The target is general odorant-binding protein 66-like isoform X1 from the Culex pipiens complex, and the sequence used may be only one domain of it. Odorant-binding proteins are small soluble proteins, best known for carrying odor molecules in insects. No laboratory measurements stand behind this account: the structures and the effects on binding are all computational predictions.

Target sequence: MLTTVALGFLVLSLHQANSQECIDRKKYEAQVNACCDFPQFFTSPSTYQRQACQEELKNMALDRNNQVVCAVKCQMEKQGILEKDRVDVKKSNELTKHLDEETRDVMARLIEMCVRITNEQRSHLTKTQYKCSFFAYGFLLCLTEKMRANCPDKYWKSGGICDQWDKLGYCDDGN

The binder is a 75-residue minibinder folded as three helices.

Starting design: DDDDDDDDKKIKSMLKYIRRLIRRLEKQGNDDGVDFARDFAKSIIKSADSSDKEDIIFWLRMLINLIEFFLALSD

In the starting model, helix 3 of the binder lay along the target's helices, with phenylalanine 58, tryptophan 59, methionine 62 and leucine 66 facing a surface that included the target's Ile117, Phe134, Gly138, Leu141 and Cys142. Nearer the end of that helix, phenylalanines 69 and 70 reached the target's Val68, Val69, Phe134, Tyr137 and Tyr130. Helix 2 placed phenylalanine 36, phenylalanine 40 and serine 43 beside the target's Gln121 and His124. Helix 1 met the target's tail, where methionine 14 and tyrosine 17 packed against Tyr170 and lysine 16 paired with Asp172. Charged residues ringed this surface, so the binder had to satisfy greasy and polar neighbors side by side. This design was the first reference.

Trial 1 made the mutation asparagine 65 to valine, in the middle of helix 3. It outperformed the reference in silico and became the new reference. Asparagine had hydrogen-bonded to the target's Glu145; valine gave that up and packed on the target's Leu141 instead. A nonpolar side chain probably suits a leucine neighbor better than an amide does.

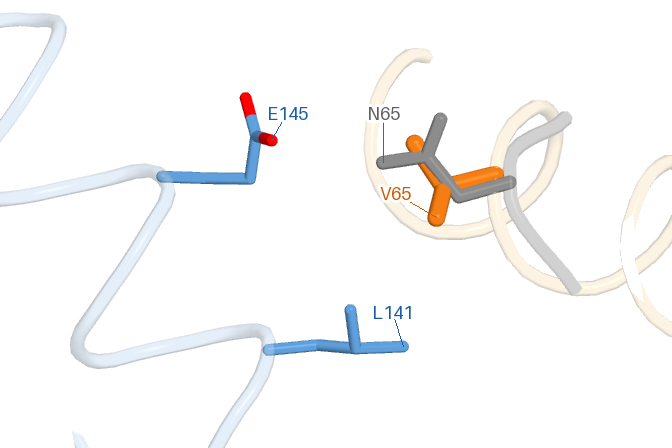
Asparagine 65 (gray) to valine (orange), with the target's Leu141 and Glu145 in blue. Each close-up shows one of several predicted models, with close polar atoms joined by dashes; a bond that most other predictions lack is treated as absent in the text.

Trial 2 made the mutation alanine 72 to histidine, near the end of helix 3. In silico it performed level with the reference, which stayed in place. Alanine had only grazed the target's Asn65, while histidine's backbone hydrogen-bonded to that residue. The new bond did not involve the imidazole ring, which may be why the larger side chain brought no clear change.

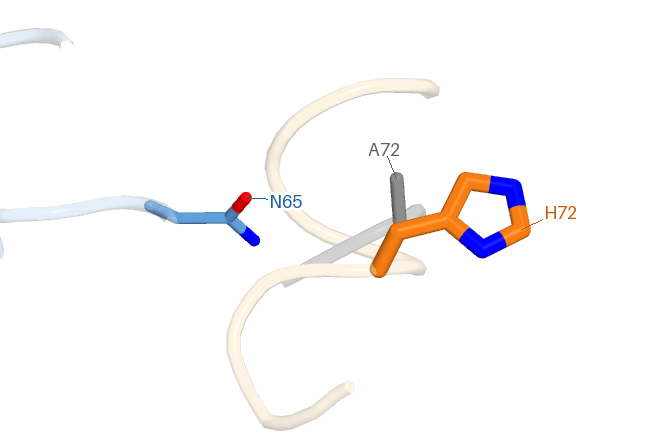
Alanine 72 to histidine, with the target's Asn65.

Trial 3 made the mutation aspartate 39 to tryptophan, in helix 2. It underperformed the reference by a wide margin in silico and was dropped. Aspartate had formed a salt bridge with the target's Lys127, and its backbone had hydrogen-bonded to His124. With tryptophan, the model gave no trustworthy placement on the target, so there are no new contacts to compare. The loss of a negative charge opposite a lysine is a likely contributor.

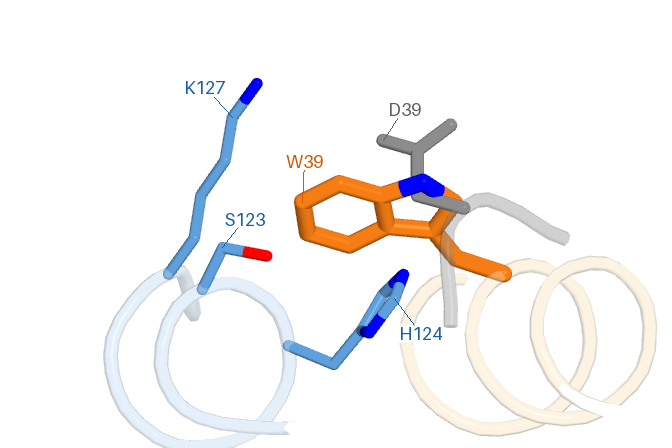
Aspartate 39 to tryptophan, with the target's Ser123, His124 and Lys127.

Trial 4 made the mutation methionine 62 to glutamate, on the face of helix 3 turned toward the target. This too underperformed badly in silico, and the reference was kept. Methionine had packed on the target's Gly138; the glutamate version could not be placed on the target with any confidence. A negative charge was probably a poor fit for a largely nonpolar patch that also has the target's Glu145 nearby.

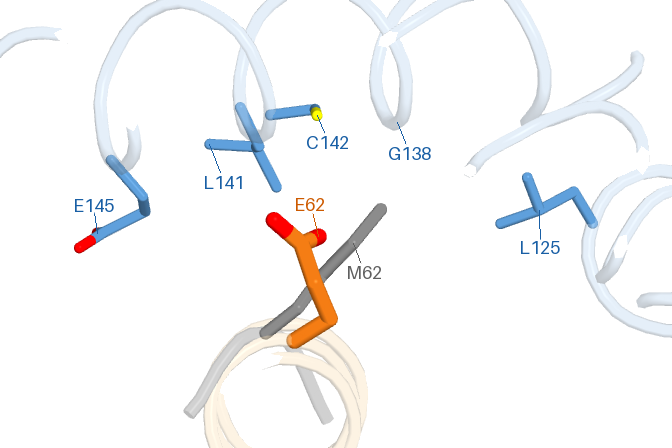
Methionine 62 to glutamate, with the target's Leu125, Gly138, Leu141, Cys142 and Glu145.

Trial 5 made the mutation glutamate 68 to tyrosine, farther along helix 3. The variant fell far short of the reference in silico, and glutamate 68 was retained. In the reference, glutamate had made only slight contact with the target's Lys26, and the tyrosine variant yielded no reliable pose. Losing a charge opposite to that of lysine may have hurt, but so light a contact does not fully explain so large a drop.

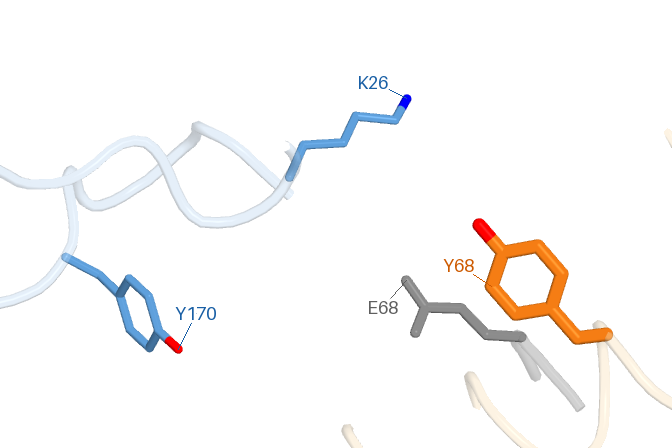
Glutamate 68 to tyrosine, with the target's Lys26 and Tyr170.

Trial 6 made the mutation phenylalanine 58 to threonine, in the first half of helix 3. It outperformed the reference by a wide margin in silico and was carried forward. Phenylalanine had packed on the target's Ile117, Cys142, Glu145 and Lys146. Threonine touched only Cys142 and Lys146, but added a hydrogen bond to Lys146. Elsewhere, the binder's glutamate 54 gained a salt bridge with Lys146, serine 47 a hydrogen bond to Gln121, and phenylalanine 40 a contact with Leu125. A small, polar side chain probably sits more easily beside the charged Lys146 than a bulky ring.

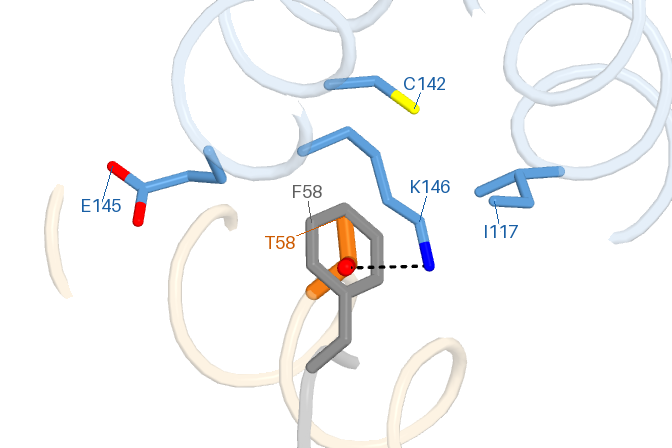
Phenylalanine 58 to threonine, with the target's Ile117, Cys142, Glu145 and Lys146.

Trial 7 combined four mutations: serine 43 to histidine in helix 2, and isoleucine 64 to histidine, valine 65 to phenylalanine and phenylalanine 69 to tyrosine in helix 3. Together they underperformed the reference in silico, and none was kept. Histidine 43 preserved the hydrogen bond to the target's Gln121 and the packing on His124. Phenylalanine 65 spread from Leu141 to Phe134 and Tyr137, and tyrosine 69 gained a hydrogen bond to Asn66. Against this, histidine 64 lost isoleucine's packing on Tyr170, arginine 20 lost its bond to the backbone of Cys171, and phenylalanine 70 lost Tyr130. The losses may have outweighed the gains, but the trial cannot assign blame to any one mutation.

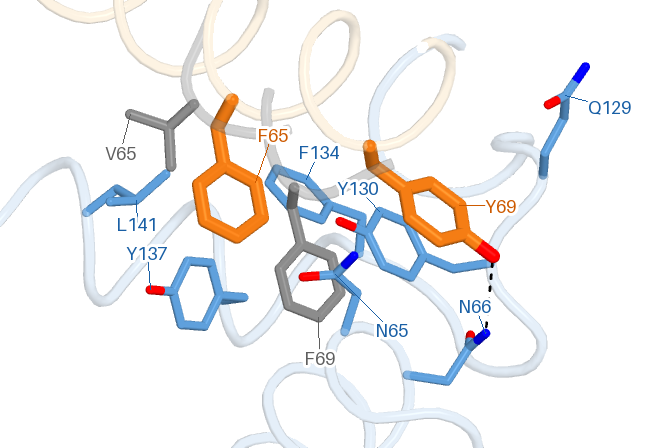
Valine 65 to phenylalanine and phenylalanine 69 to tyrosine, with the target's Asn65, Asn66, Gln129, Tyr130, Phe134, Tyr137 and Leu141.

Trial 8 made the mutation phenylalanine 36 to leucine, at the start of helix 2. It ran even with the reference in silico, so the reference did not change. Phenylalanine had merely brushed the target's His124, whereas leucine packed on Lys127 and Thr128. The binder's asparagine 30 gained a hydrogen bond to Gln129 as serine 47 lost one to Gln121, an exchange that may have left the balance about where it was.

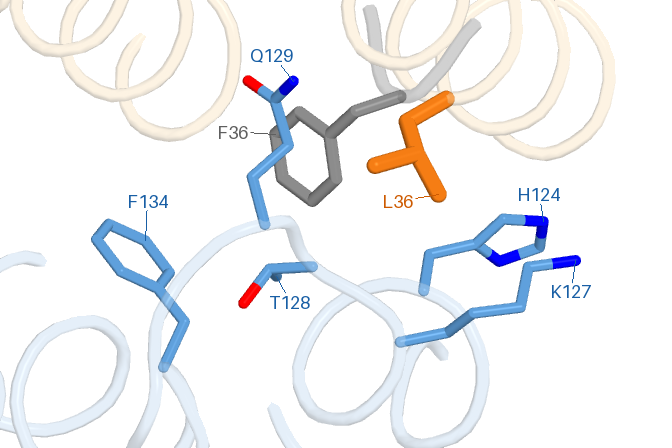
Phenylalanine 36 to leucine, with the target's His124, Lys127, Thr128, Gln129 and Phe134.

Trial 9 combined aspartate 32 to alanine and isoleucine 44 to phenylalanine in helix 2 with methionine 62 to isoleucine and alanine 72 to leucine in helix 3. The set underperformed heavily in silico and was discarded. Alanine 32 lost aspartate's contact with the target's Gln129, and phenylalanine 44 found no lasting partner. Isoleucine 62 moved from Leu125 and Gly138 to Leu141 and Cys142, while leucine 72 only skimmed Asn65. Hydrogen bonds from serine 43 to Gln121 and from tryptophan 59 to the backbone of Ile117 also vanished. Those lost polar contacts may have mattered, but the four mutations cannot be separated here.

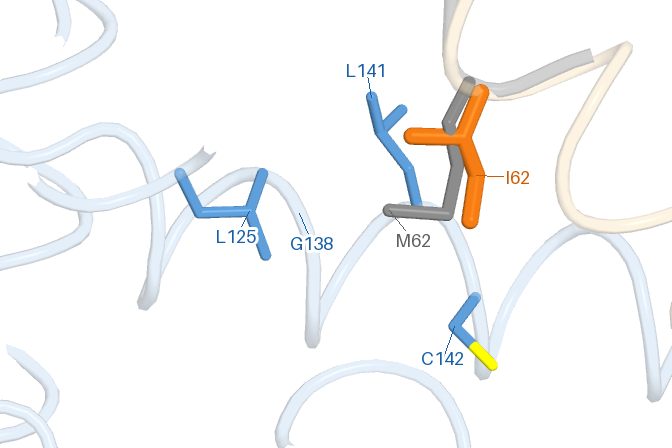
Methionine 62 to isoleucine, with the target's Leu125, Gly138, Leu141 and Cys142.

Trial 10 made the mutation arginine 61 to tryptophan, in helix 3. It underperformed the reference in silico, and arginine stayed. Arginine had paired with the target's Glu145 and hydrogen-bonded to Tyr170, despite lying near the like-charged Arg25. Tryptophan packed on Leu141 instead, and helix 1 lost methionine 14's packing on Tyr170 and lysine 16's salt bridge with Asp172. An uncharged ring probably could not replace arginine's polar partnerships.

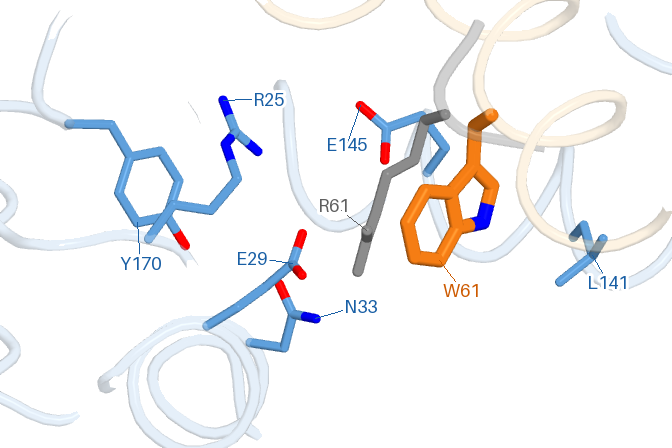
Arginine 61 to tryptophan, with the target's Arg25, Glu29, Asn33, Leu141, Glu145 and Tyr170.

Trial 11 combined phenylalanine 36 to leucine in helix 2 with methionine 62 to isoleucine, phenylalanine 69 to methionine and phenylalanine 70 to tyrosine in helix 3. The combination outperformed the reference in silico, and all four mutations entered the new reference. Leucine 36 packed on the target's His124 and Thr128, and isoleucine 62 on Leu141 and Cys142. Methionine 69 kept Asn65 and Tyr130, added Phe134 and Tyr137, and gained a backbone hydrogen bond to Asn65. Tyrosine 70 still packed on Tyr130 and now hydrogen-bonded to the backbone of Gln129. Arginine 20 also gained a salt bridge with Asp172. Broader nonpolar contact plus new polar bonds may account for the gain, which belongs to the set and not to any one member.

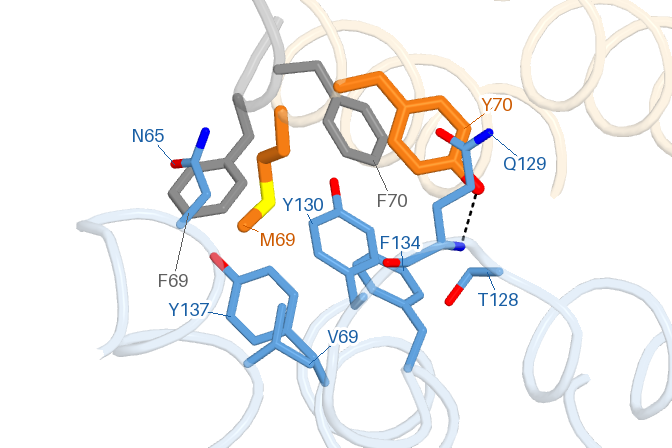
Phenylalanine 69 to methionine and phenylalanine 70 to tyrosine, with the target's Asn65, Val69, Thr128, Gln129, Tyr130, Phe134 and Tyr137.

Trial 12 made the mutation phenylalanine 40 to methionine, in helix 2. In silico there was little to separate it from the reference, which was retained. Phenylalanine had packed on the target's Gln121, His124 and Leu125; methionine kept the first two and lost the third. Both side chains are large and nonpolar, which probably explains the similar result.

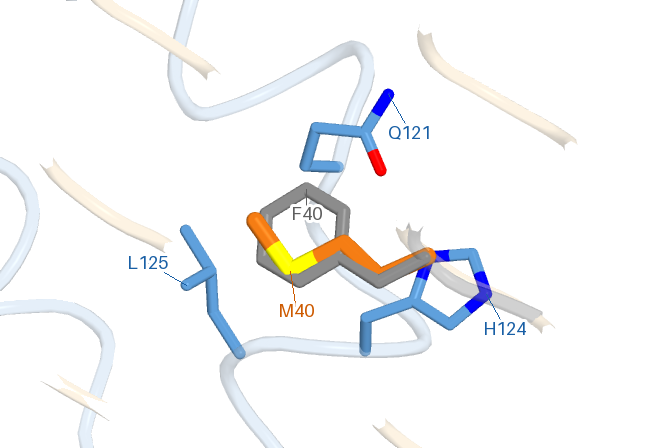
Phenylalanine 40 to methionine, with the target's Gln121, His124 and Leu125.

Trial 13 made the mutation leucine 36 to alanine, at the position already altered in helix 2. Its in silico performance was essentially unchanged, and leucine remained. Alanine lost the packing on the target's His124 and Thr128, though serine 43 picked up contact with His124. Leucine's contacts here were probably worth little on their own.

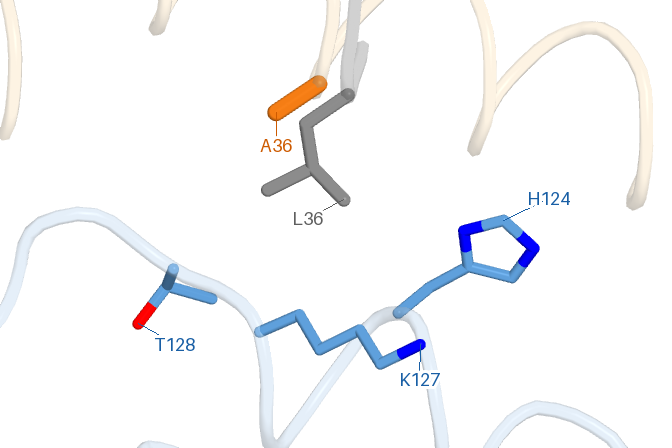
Leucine 36 to alanine, with the target's His124, Lys127 and Thr128.

Trial 14 made the mutation methionine 69 to phenylalanine, restoring the original residue in helix 3. It neither outperformed nor underperformed the reference in silico, so methionine stayed. Phenylalanine kept the packing on the target's Asn65, Tyr130, Phe134 and Tyr137 and added Val69, but the backbone hydrogen bond to Asn65 disappeared. Two large nonpolar side chains seem to serve about equally well here.

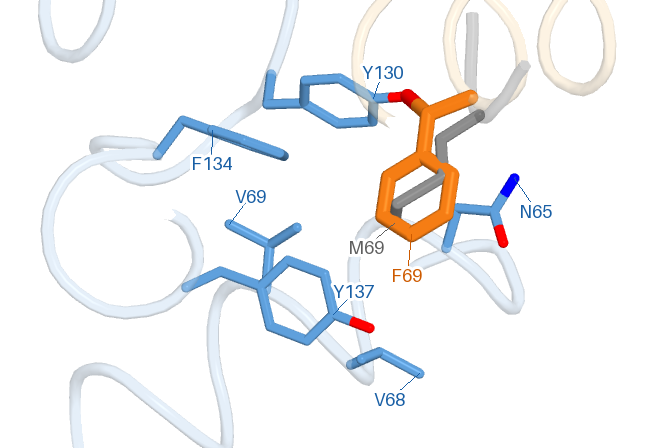
Methionine 69 to phenylalanine, with the target's Asn65, Val68, Val69, Tyr130, Phe134 and Tyr137.

Trial 15 made the mutation leucine 73 to aspartate, near the binder's C-terminal end. It outperformed the reference in silico and was adopted. Leucine had no lasting contact with the target. Aspartate's side chain hydrogen-bonded to Asn65, including its backbone, and to Tyr130, while its own backbone bonded to Arg64. A polar, acidic residue probably suits this polar edge better than leucine.

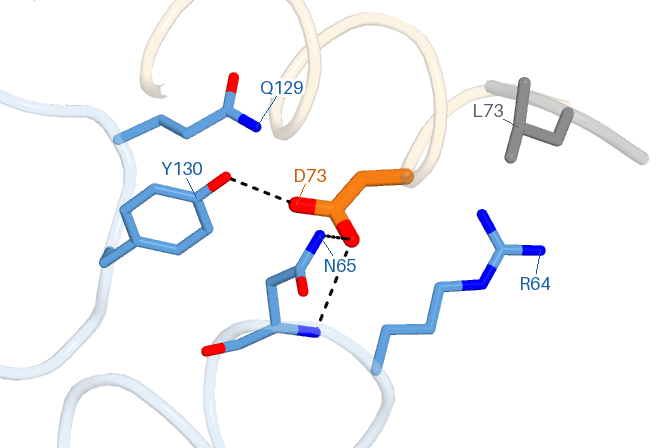
Leucine 73 to aspartate, with the target's Arg64, Asn65, Gln129 and Tyr130.

Trial 16 combined lysine 9 to tryptophan in helix 1, phenylalanine 40 to asparagine and isoleucine 44 to threonine in helix 2, and tyrosine 70 to glutamine in helix 3. The group underperformed the reference in silico and was rejected. Tryptophan 9 gained packing on the target's Cys22, Lys167, Leu168 and Gly169. However, asparagine 40 kept only His124, threonine 44 still just grazed Gln121, and glutamine 70 lost tyrosine's bond to the backbone of Gln129 and most of its packing. Serine 43 and tryptophan 59 lost hydrogen bonds as well. New contact at one end may not have repaid losses at the center, though no single mutation can be held responsible.

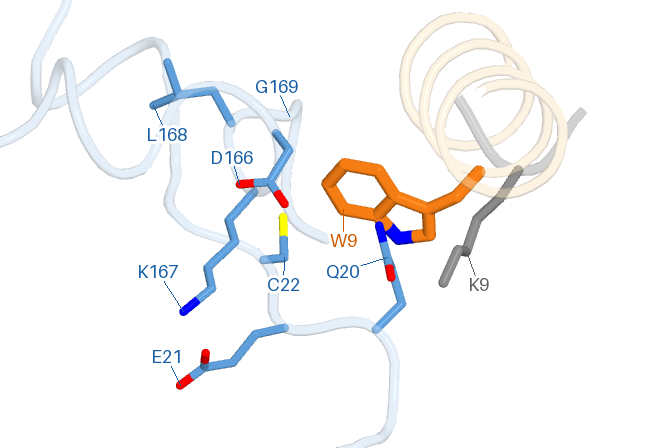
Lysine 9 to tryptophan, with the target's Gln20, Glu21, Cys22, Asp166, Lys167, Leu168 and Gly169.

Trial 17 made the mutation alanine 72 to glutamate, near the end of helix 3. It held level with the reference in silico, and alanine was kept. Glutamate formed a salt bridge with the target's Arg64 and a hydrogen bond to Asn65, but neighboring aspartate 73 lost its bond to the backbone of Asn65. That trade may explain why an apparently favorable charge pairing brought no clear benefit.

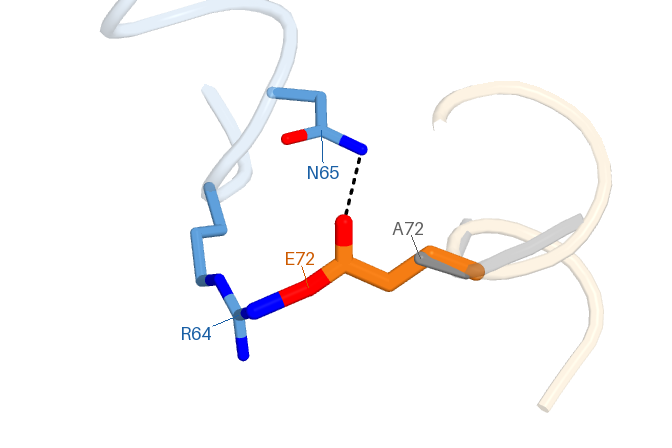
Alanine 72 to glutamate, with the target's Arg64 and Asn65.

Trial 18 made the mutation arginine 61 to glutamate, reversing the charge in helix 3. Its performance in silico was comparable to the reference's, and arginine was retained. Arginine had paired with the target's Glu145 but lay near Arg25 and Arg148. Glutamate paired with Arg25 but now lay near Glu145, and it kept the hydrogen bond to Tyr170. With both charges present on the target, either sign probably finds a partner and a repulsive neighbor.

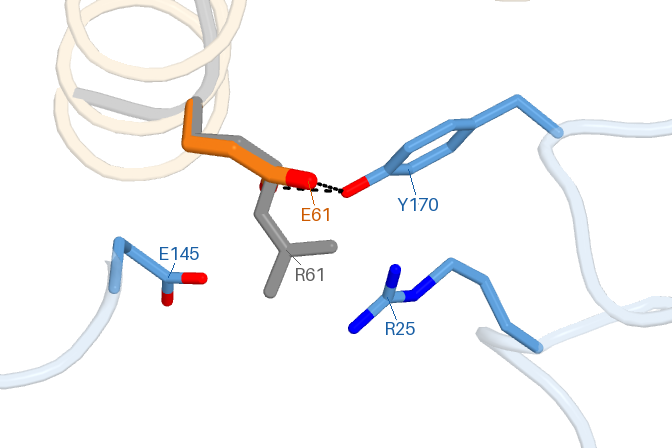
Arginine 61 to glutamate, with the target's Arg25, Glu145 and Tyr170.

The overall best was therefore the design from trial 15. It carried leucine 36, threonine 58, isoleucine 62, valine 65, methionine 69, tyrosine 70 and aspartate 73, and it outperformed the starting design by a wide margin in silico.

Final design: DDDDDDDDKKIKSMLKYIRRLIRRLEKQGNDDGVDLARDFAKSIIKSADSSDKEDIITWLRILIVLIEMYLADSD

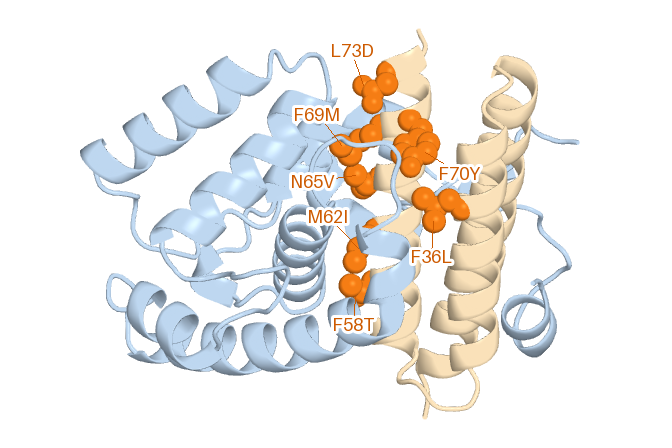
The whole final complex, with the target in pale blue, the binder in pale orange, and the side chains that differ from the start as orange spheres.

What the predictions favor is a nonpolar center with a polar, charge-matched rim. At the center, they favor valine over asparagine at position 65, beside the target's Leu141, and they disfavor glutamate at 62. Isoleucine at 62 appeared in both a better and a far worse combination, so its own value is unsettled. Position 69 accepts methionine or phenylalanine, and position 40 phenylalanine or methionine. At 58, threonine is strongly favored over phenylalanine beside Lys146. Around the rim, the predictions favor keeping aspartate 39 near Lys127 and glutamate 68 near Lys26, and placing aspartate at 73 by Asn65 and Tyr130. Position 61 tolerates arginine or glutamate but not tryptophan. Tyrosine 70 makes plausible contacts with Gln129 and Tyr130, though its contribution was never isolated. Positions 36 and 72 appear forgiving, so they offer little leverage. The main things to avoid are a charge in the nonpolar center, bulky aromatics in place of charged rim residues, and the assumption that an added contact must improve predicted binding.